Nanobody variants against a bacterial iron-molybdenum cofactor biosynthesis domain

The starting design is a nanobody that lays its CDR3 loop along a strand of its target, a bacterial dinitrogenase iron-molybdenum cofactor biosynthesis domain-containing protein. All structures and binding effects here are computed, and none has been tested experimentally.

Target: MKILITTQRDFIAQRFDLTAEVVIVTVENGEPVGKPRAIIMDRPSPEDLCNMIIEENIATVICGGIEDRHYQFLTWKKIQVIDYVIGDYESALKKAIAGKLSPGDLLPLTRSDLSL

Starting nanobody: EVQLLESGGGEVQPGGSLRLSCAASGFTFSSYIMSWYRQAPGKQREWVSTITSSGSTYYAESVKGRFTISRDNAKNTLYLQMSSLRAEDTAVYYCAKAKGSNAVDFDDEEEYDYWGQGTLVTVKP

Predicted structure:
Amino acid sequence: MKILITTQRDFIAQRFDLTAEVVIVTVENGEPVGKPRAIIMDRPSPEDLCNMIIEENIATVICGGIEDRHYQFLTWKKIQVIDYVIGDYESALKKAIAGKLSPGDLLPLTRSDLSL
Amino acid sequence: EVQLLESGGGEVQPGGSLRLSCAASGFTFSSYIMSWYRQAPGKQREWVSTITSSGSTYYAESVKGRFTISRDNAKNTLYLQMSSLRAEDTAVYYCAKAKGSNAVDFDDEEEYDYWGQGTLVTVKP
């Protein structure tokens, strides 16, 4: 199955509709397989992002805030949406693979994101 | 007929600056995501930077803060301004045109359909 994460640098993008960067990971037998794919969108477009999600056969979307229209579209297509996640995207991915990521989760900061 | 021609390479001292150019022809330059790659001797080609058609910029962590990608759509030219150059920046630098106009997996060379012949940057030890 494939997991798509909306990202900005090392973090989950806070807004689905302003997302310009995503990471796609293929998971088999509870483990990531192959290299993560980092995709840059030419410009933010929630419509194009939803189309990419369908075309890539994404099973689970991890994101920040998402408008109800797009949430309903994805869930009607039987895609799991884990929304309002805040923090490091690698940590979110690990929890999602373990089946332990929930909407609204706040994830620990990495060293690169520490406020000094 | 698509052509990408890099220029501006040369020798510099550590801490120096260079500006690379990539002259593009044979396609609607302003509509495409463009990238710089580099290949150091004995290494695989690696992604350096990407600029979208709207001008949003992305950088490999190893060059962030030192390199600036830009484009001049009126001149069909892609640029890479390099400063604070280090020995590890020594490489042949390539300009690449993304296949699609909407999105690119920037770290996948198969997402690019045309490449320049490269321009050599040498940072002296």

Numbering is sequential along each chain, with no antibody scheme. Binder Asn102, Val104 and Phe106 form backbone-to-backbone hydrogen bonds with target Asp42, Ile40 and Ala38, respectively. Binder Asp105 and Asp107 make salt bridges to target Arg37 and Lys35, while CDR1 and CDR2 gather around target Ile40 and Asp42. Each mutant is compared with its parent, the best design so far.

Problem. Binder Ser54 and Asn102 both hydrogen-bond to the backbone of target Asp42. Would ordering asparagine in place of Ser54 and aspartate in place of Asn102 give us a better binder?

Solution. No, a far worse one is predicted, and the parent stays. The mutant has no reliable placement. Perhaps the added negative charge is unwelcome near target Asp42 and Asp48, though either replacement could be responsible.

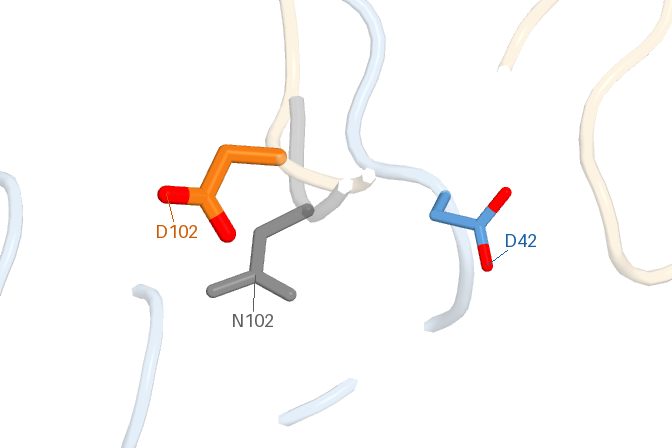
Aspartate in place of Asn102, overlaid on the parent's pose near target Asp42, with the old side chain gray, the new orange and the target blue. The close-ups each come from a single predicted structure, whose polar contacts are dashed; some don't hold up in repeat predictions, and the text doesn't count them.

Problem. In CDR3, Ser101 grazes target Asp42, and Phe106 rests against target Ala38 and Ile40. Is binding gained or reduced with threonine in place of Ser101 and isoleucine in place of Phe106?

Solution. A large gain is predicted, and this becomes the parent. Both positions keep their contacts, and binder Asp107 gains a hydrogen bond to the backbone of target Ala38, although binder Glu61 nears the like-charged target Asp10. The smaller, strand-favoring isoleucine may seat the loop better.

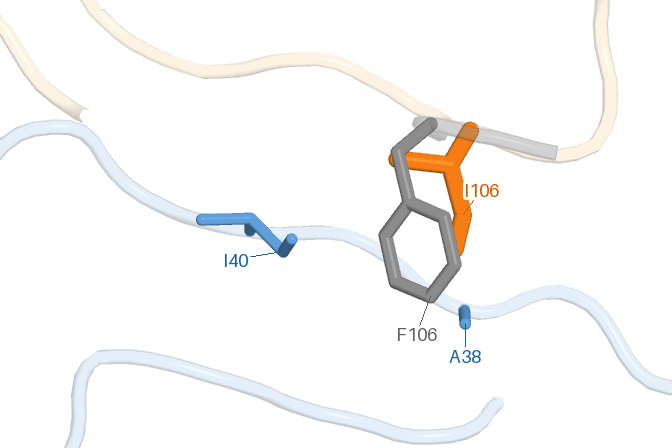
Isoleucine in place of Phe106, with target Ala38 and Ile40.

Problem. Binder Ala103 touches target Met41. Will the target be bound less tightly with phenylalanine in place of Ala103?

Solution. No, about equally tightly in the model, so alanine stays. The ring also reaches target Ile39 and Met52, but binder Asp107 loses its salt bridge to target Lys35. The effects may cancel, or both may be small.

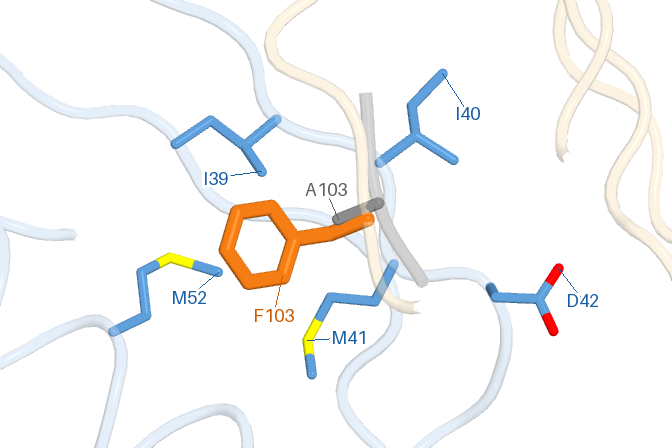
Phenylalanine in place of Ala103, with target Ile39, Met41 and Met52.

Problem. Binder Asn102 holds target Asp42 through its backbone. Would a mutant with arginine in place of Asn102 outcompete the parent?

Solution. Yes, the prediction is that it would, and it becomes the parent. Arginine keeps the backbone bond and reaches Asp48 on a target helix, forming a salt bridge that probably explains the gain.

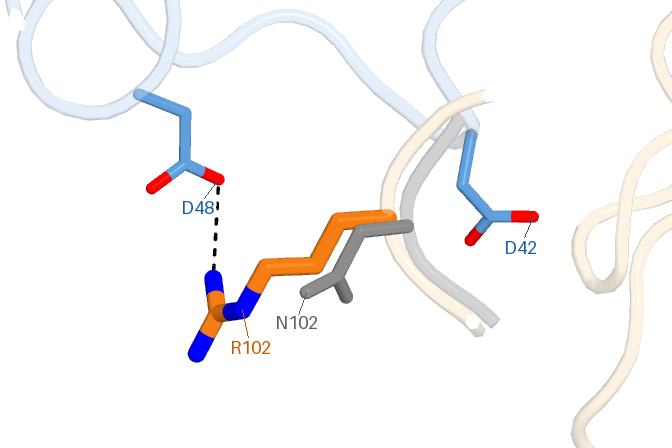
Arginine in place of Asn102, with target Asp42 and Asp48.

Problem. In CDR2, Thr50 and Tyr58 lean on target Ile40, and Tyr58 also meets target Glu21. Would tyrosine in place of Thr50 and methionine in place of Tyr58 make a better binder?

Solution. No, a far worse one is expected, and neither is kept. No dependable pose emerges. A ring at 50 may crowd target Ile40, or methionine may cover it less well than the flat tyrosine.

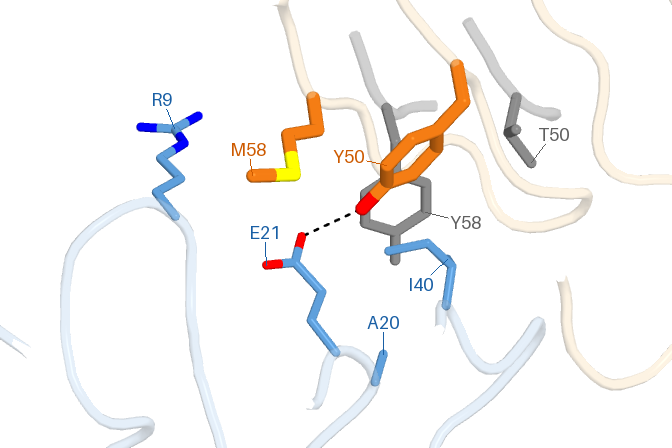
Tyrosine in place of Thr50 and methionine in place of Tyr58, with target Glu21 and Ile40.

Problem. Binder Asp105 and Asp107 pair with target Arg37 and Lys35. Is binding gained or reduced with isoleucine in place of Asp105 and arginine in place of Asp107?

Solution. Predicted binding is greatly reduced, so the aspartates remain. Ile105 still lies against target Arg37 and Ile39, but the salt bridges vanish and Arg107 finds no lasting partner. This basic patch probably favors acid and repels arginine.

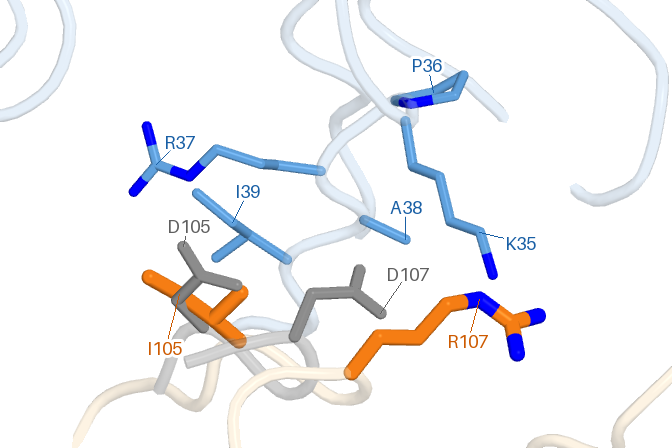
Isoleucine in place of Asp105 and arginine in place of Asp107, with target Lys35, Arg37 and Ile39.

Problem. Binder Arg102 bridges to target Asp48, and Val104 bonds with the backbone of target Ile40. Will the target be held less tightly with tyrosine in place of Arg102 and isoleucine in place of Val104?

Solution. Yes, less tightly by prediction, and the parent stands. The backbone bonds survive, while Tyr102 touches target Met52 and Asp48 and hydrogen-bonds to the latter's backbone. These contacts may not repay the lost salt bridge, though Ile104 could contribute to the decline.

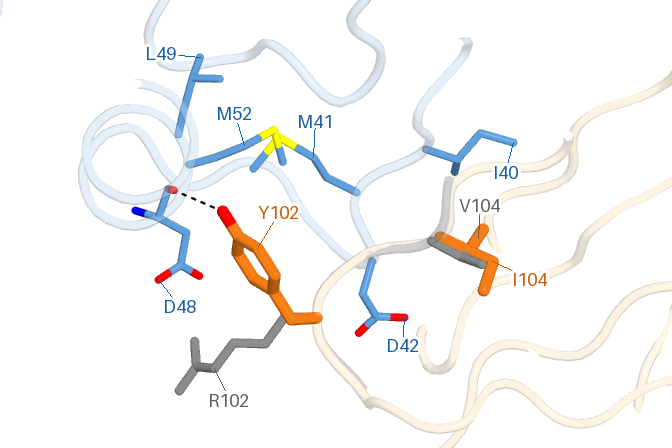
Tyrosine in place of Arg102 and isoleucine in place of Val104, with target Ile40, Asp48 and Met52.

Problem. Binder Ile106 sits against target Ala38 and Ile40, bonding to the Ala38 backbone. Would a mutant with phenylalanine in place of Ile106 outcompete the parent?

Solution. No, it is predicted to lose heavily, so isoleucine stays. The ring touches the same residues, but binder positions 106 and 107 lose their hydrogen bonds to Ala38, suggesting that its bulk pries the backbones apart. This lone reversal points to isoleucine as the main source of the earlier paired gain.

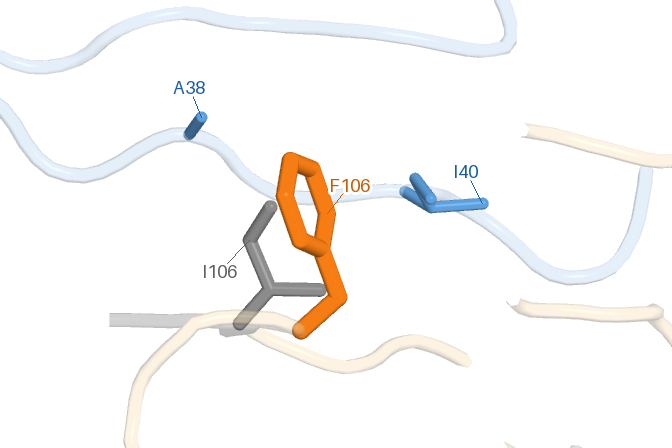
Phenylalanine in place of Ile106, with target Ala38 and Ile40.

Problem. Binder Thr52 and Thr101 lie by target Asp42, Ala103 by target Met41, and Asp105 by target Arg37. Would we get a better binder with tyrosine in place of both threonines, valine in place of Ala103 and tryptophan in place of Asp105?

Solution. No, the computed result is far worse, and the parent is retained. Without a trustworthy pose, crowding and the lost acid are only possible causes.

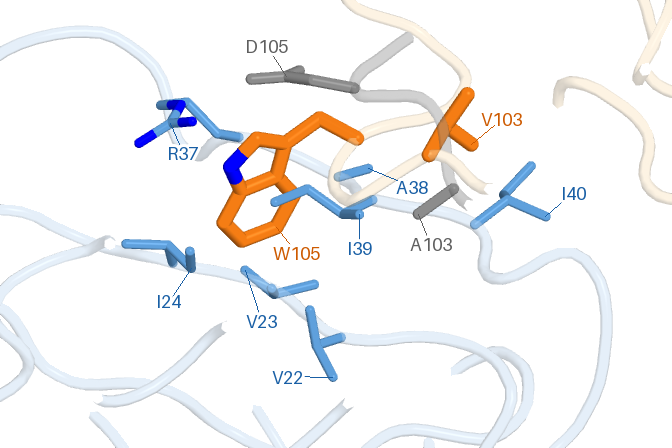
Tryptophan in place of Asp105 and valine in place of Ala103, overlaid on the parent's pose near target Arg37 and Ile39.

Problem. Binder Arg102 pairs with target Asp48, and Ala103 meets target Met41. Is binding gained or reduced with tyrosine in place of Arg102 and isoleucine in place of Ala103?

Solution. It is sharply reduced in the model, and neither replacement carries forward. The placement is uncertain, but a branched side chain at 103 may compound the loss of arginine's charge.

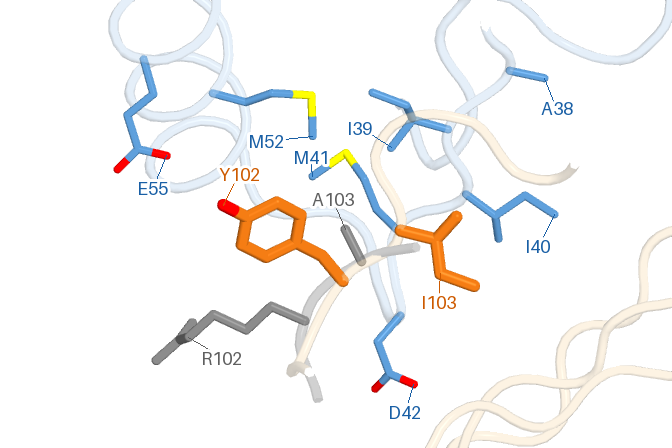
Tyrosine in place of Arg102 and isoleucine in place of Ala103, overlaid on the parent's pose near target Met41 and Met52.

Problem. Binder Ser53, Arg102, Ala103 and Asp107 contact target Asp42, Asp48, Met41 and Lys35, respectively. Will binding loosen with arginine in place of Ser53, tyrosine in place of Arg102, lysine in place of Ala103 and glutamine in place of Asp107?

Solution. Yes, it is expected to loosen, so the parent stays. Arg53 lies against target Asp42, Lys103 against Ile39 and Met41, and Gln107 against Ala38. CDR2 gains hydrogen bonds to Asp42, but losing the salt bridges from 102 and 107, and binder Ile33's contact, may outweigh them.

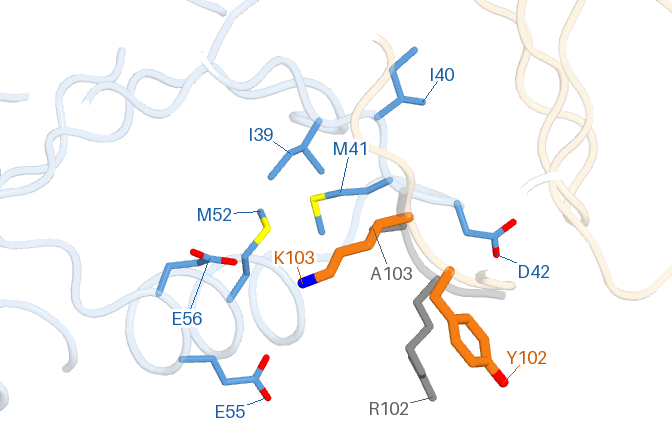
Lysine in place of Ala103 and tyrosine in place of Arg102, with target Ile39, Met41 and Asp42.

Problem. Binder Ile33, in CDR1, touches target Asp42, while Arg102, Val104 and Asp105 engage target Asp48, Ile40 and Arg37. Would a mutant with histidine in place of Ile33, lysine in place of Arg102, alanine in place of Val104 and isoleucine in place of Asp105 outcompete the parent?

Solution. No, it is predicted to fall far behind and is set aside. No clear pose shows why, though losing the strand-favoring valine or the acid could matter.

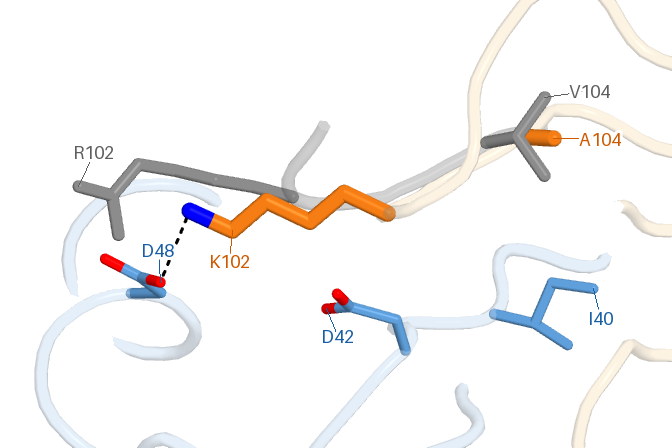
Lysine in place of Arg102 and alanine in place of Val104, with target Ile40, Asp42 and Asp48.

Problem. Binder Ile33 meets target Asp42, while Arg102, Val104 and Ile106 pair with the target backbone. Would ordering phenylalanine in place of Ile33, tyrosine in place of Arg102, proline in place of Val104 and leucine in place of Ile106 give a better binder?

Solution. No, a far worse one by prediction, and the parent remains. The mutant cannot be placed with confidence. Proline is one suspect, since it lacks the backbone amide hydrogen used in strand pairing.

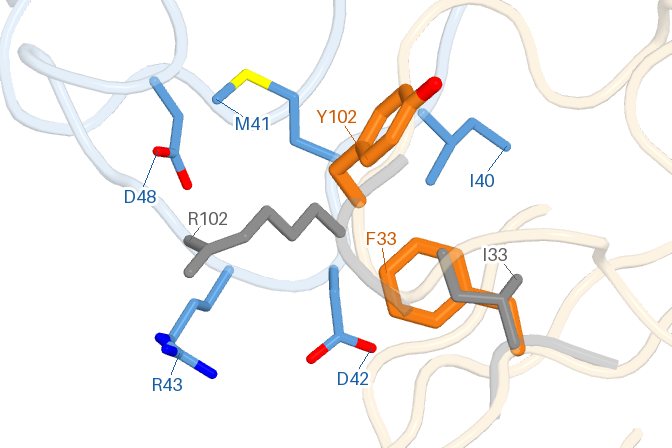
Tyrosine in place of Arg102 and phenylalanine in place of Ile33, overlaid on the parent's pose near target Asp42 and Asp48.

Problem. In CDR3, Gly100 and Glu111 make no persistent target contact, while Arg102 meets target Asp48 and Ala103 meets target Met41. Is binding gained or reduced with isoleucine in place of Gly100, asparagine in place of Arg102, tyrosine in place of Ala103 and alanine in place of Glu111?

Solution. A gain is predicted, and this becomes the parent. Tyr103 covers target Ile39, Met41 and Met52, Asn102 touches Asp48 without a salt bridge, and Ile100 and Ala111 find no steady partner. Contacts alone do not explain this, since phenylalanine at 103 reached the same patch without benefit. The replacements may jointly reshape or stiffen the loop.

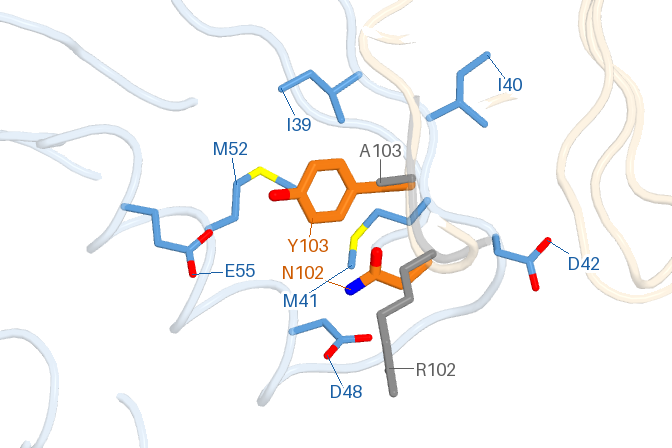
Tyrosine in place of Ala103 and asparagine in place of Arg102, with target Ile39, Met41, Asp48 and Met52.

Problem. Binder Asp107 contacts target Lys35, Arg37 and the Ala38 backbone. Will the target be bound less tightly with phenylalanine in place of Asp107?

Solution. No, modelled binding is about equally tight, and aspartate stays. The ring gives up those interactions and rests on Ala38, which may compensate. The earlier loss on replacing both aspartates may therefore owe more to position 105 or to arginine's charge.

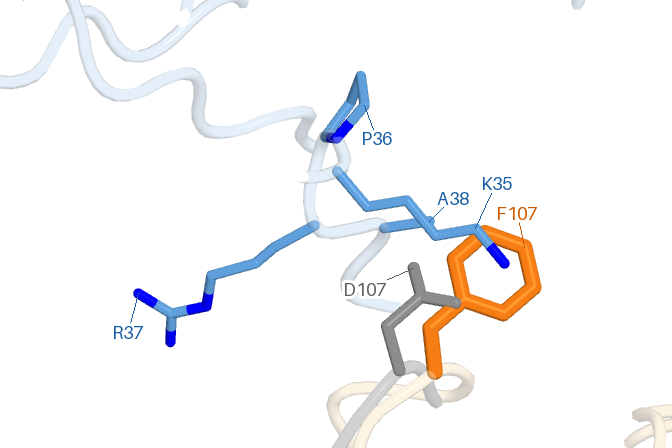
Phenylalanine in place of Asp107, with target Lys35, Arg37 and Ala38.

Problem. Binder Thr52 touches target Asp42, Tyr103 covers the target's Met41 patch, and Val104 and Ile106 pair with its strand. Would a mutant with glycine in place of Thr52, phenylalanine in place of Tyr103, isoleucine in place of Val104 and tyrosine in place of Ile106 outcompete the parent?

Solution. No, it is expected to lose by a wide margin. Positions 103 and 104 keep their contacts, but Gly52 only brushes Asp42 and Tyr106 loses the backbone bond to target Ala38. That echoes phenylalanine at 106, making the ring a likely contributor.

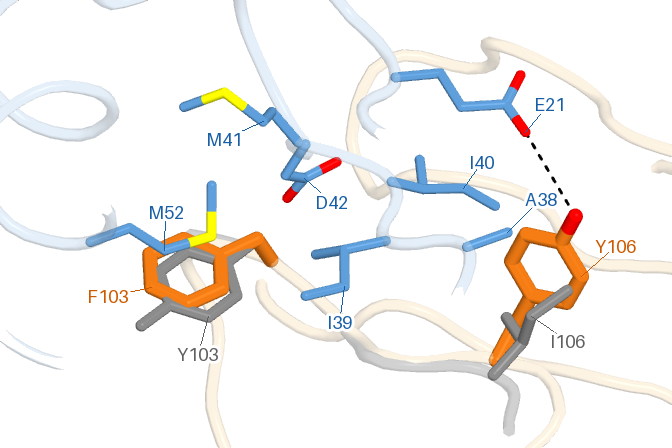
Phenylalanine in place of Tyr103 and tyrosine in place of Ile106, with target Ala38, Ile40 and Met41.

The best design overall differs from the start by Ile100, Thr101, Tyr103, Ile106 and Ala111. It is predicted to bind far better, with a confidently modelled interface.

Final nanobody: EVQLLESGGGEVQPGGSLRLSCAASGFTFSSYIMSWYRQAPGKQREWVSTITSSGSTYYAESVKGRFTISRDNAKNTLYLQMSSLRAEDTAVYYCAKAKITNYVDIDDEEAYDYWGQGTLVTVKP

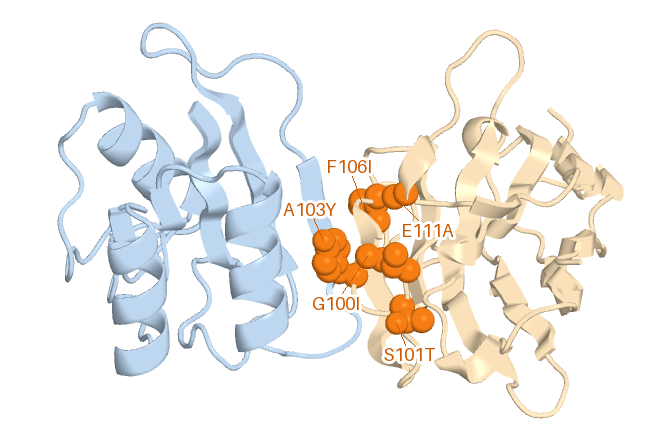
The final complex, with the target pale blue, the binder pale orange and side chains that differ from the start as orange spheres.

What does this target want? The predictions favor a CDR3 whose backbone at 102, 104 and 106 pairs with target Asp42, Ile40 and Ala38, with valine retained at 104 and compact isoleucine at 106. They favor keeping an acid at 105 opposite target Arg37, while 107 accepts aspartate or phenylalanine. Arginine at 102 helps beside Ala103, yet the best combination has asparagine there and tyrosine at 103, over target Ile39, Met41 and Met52. Binder Ile33, Thr50, Thr52, Ser53 and Tyr58 are best kept around target Ile40 and Asp42.

The clearest thing to avoid is an aromatic ring at 106. Less certainly, because these came with other replacements, the predictions disfavor aspartate or tyrosine at 102, proline at 104, hydrophobic residues at 105 and arginine at 107.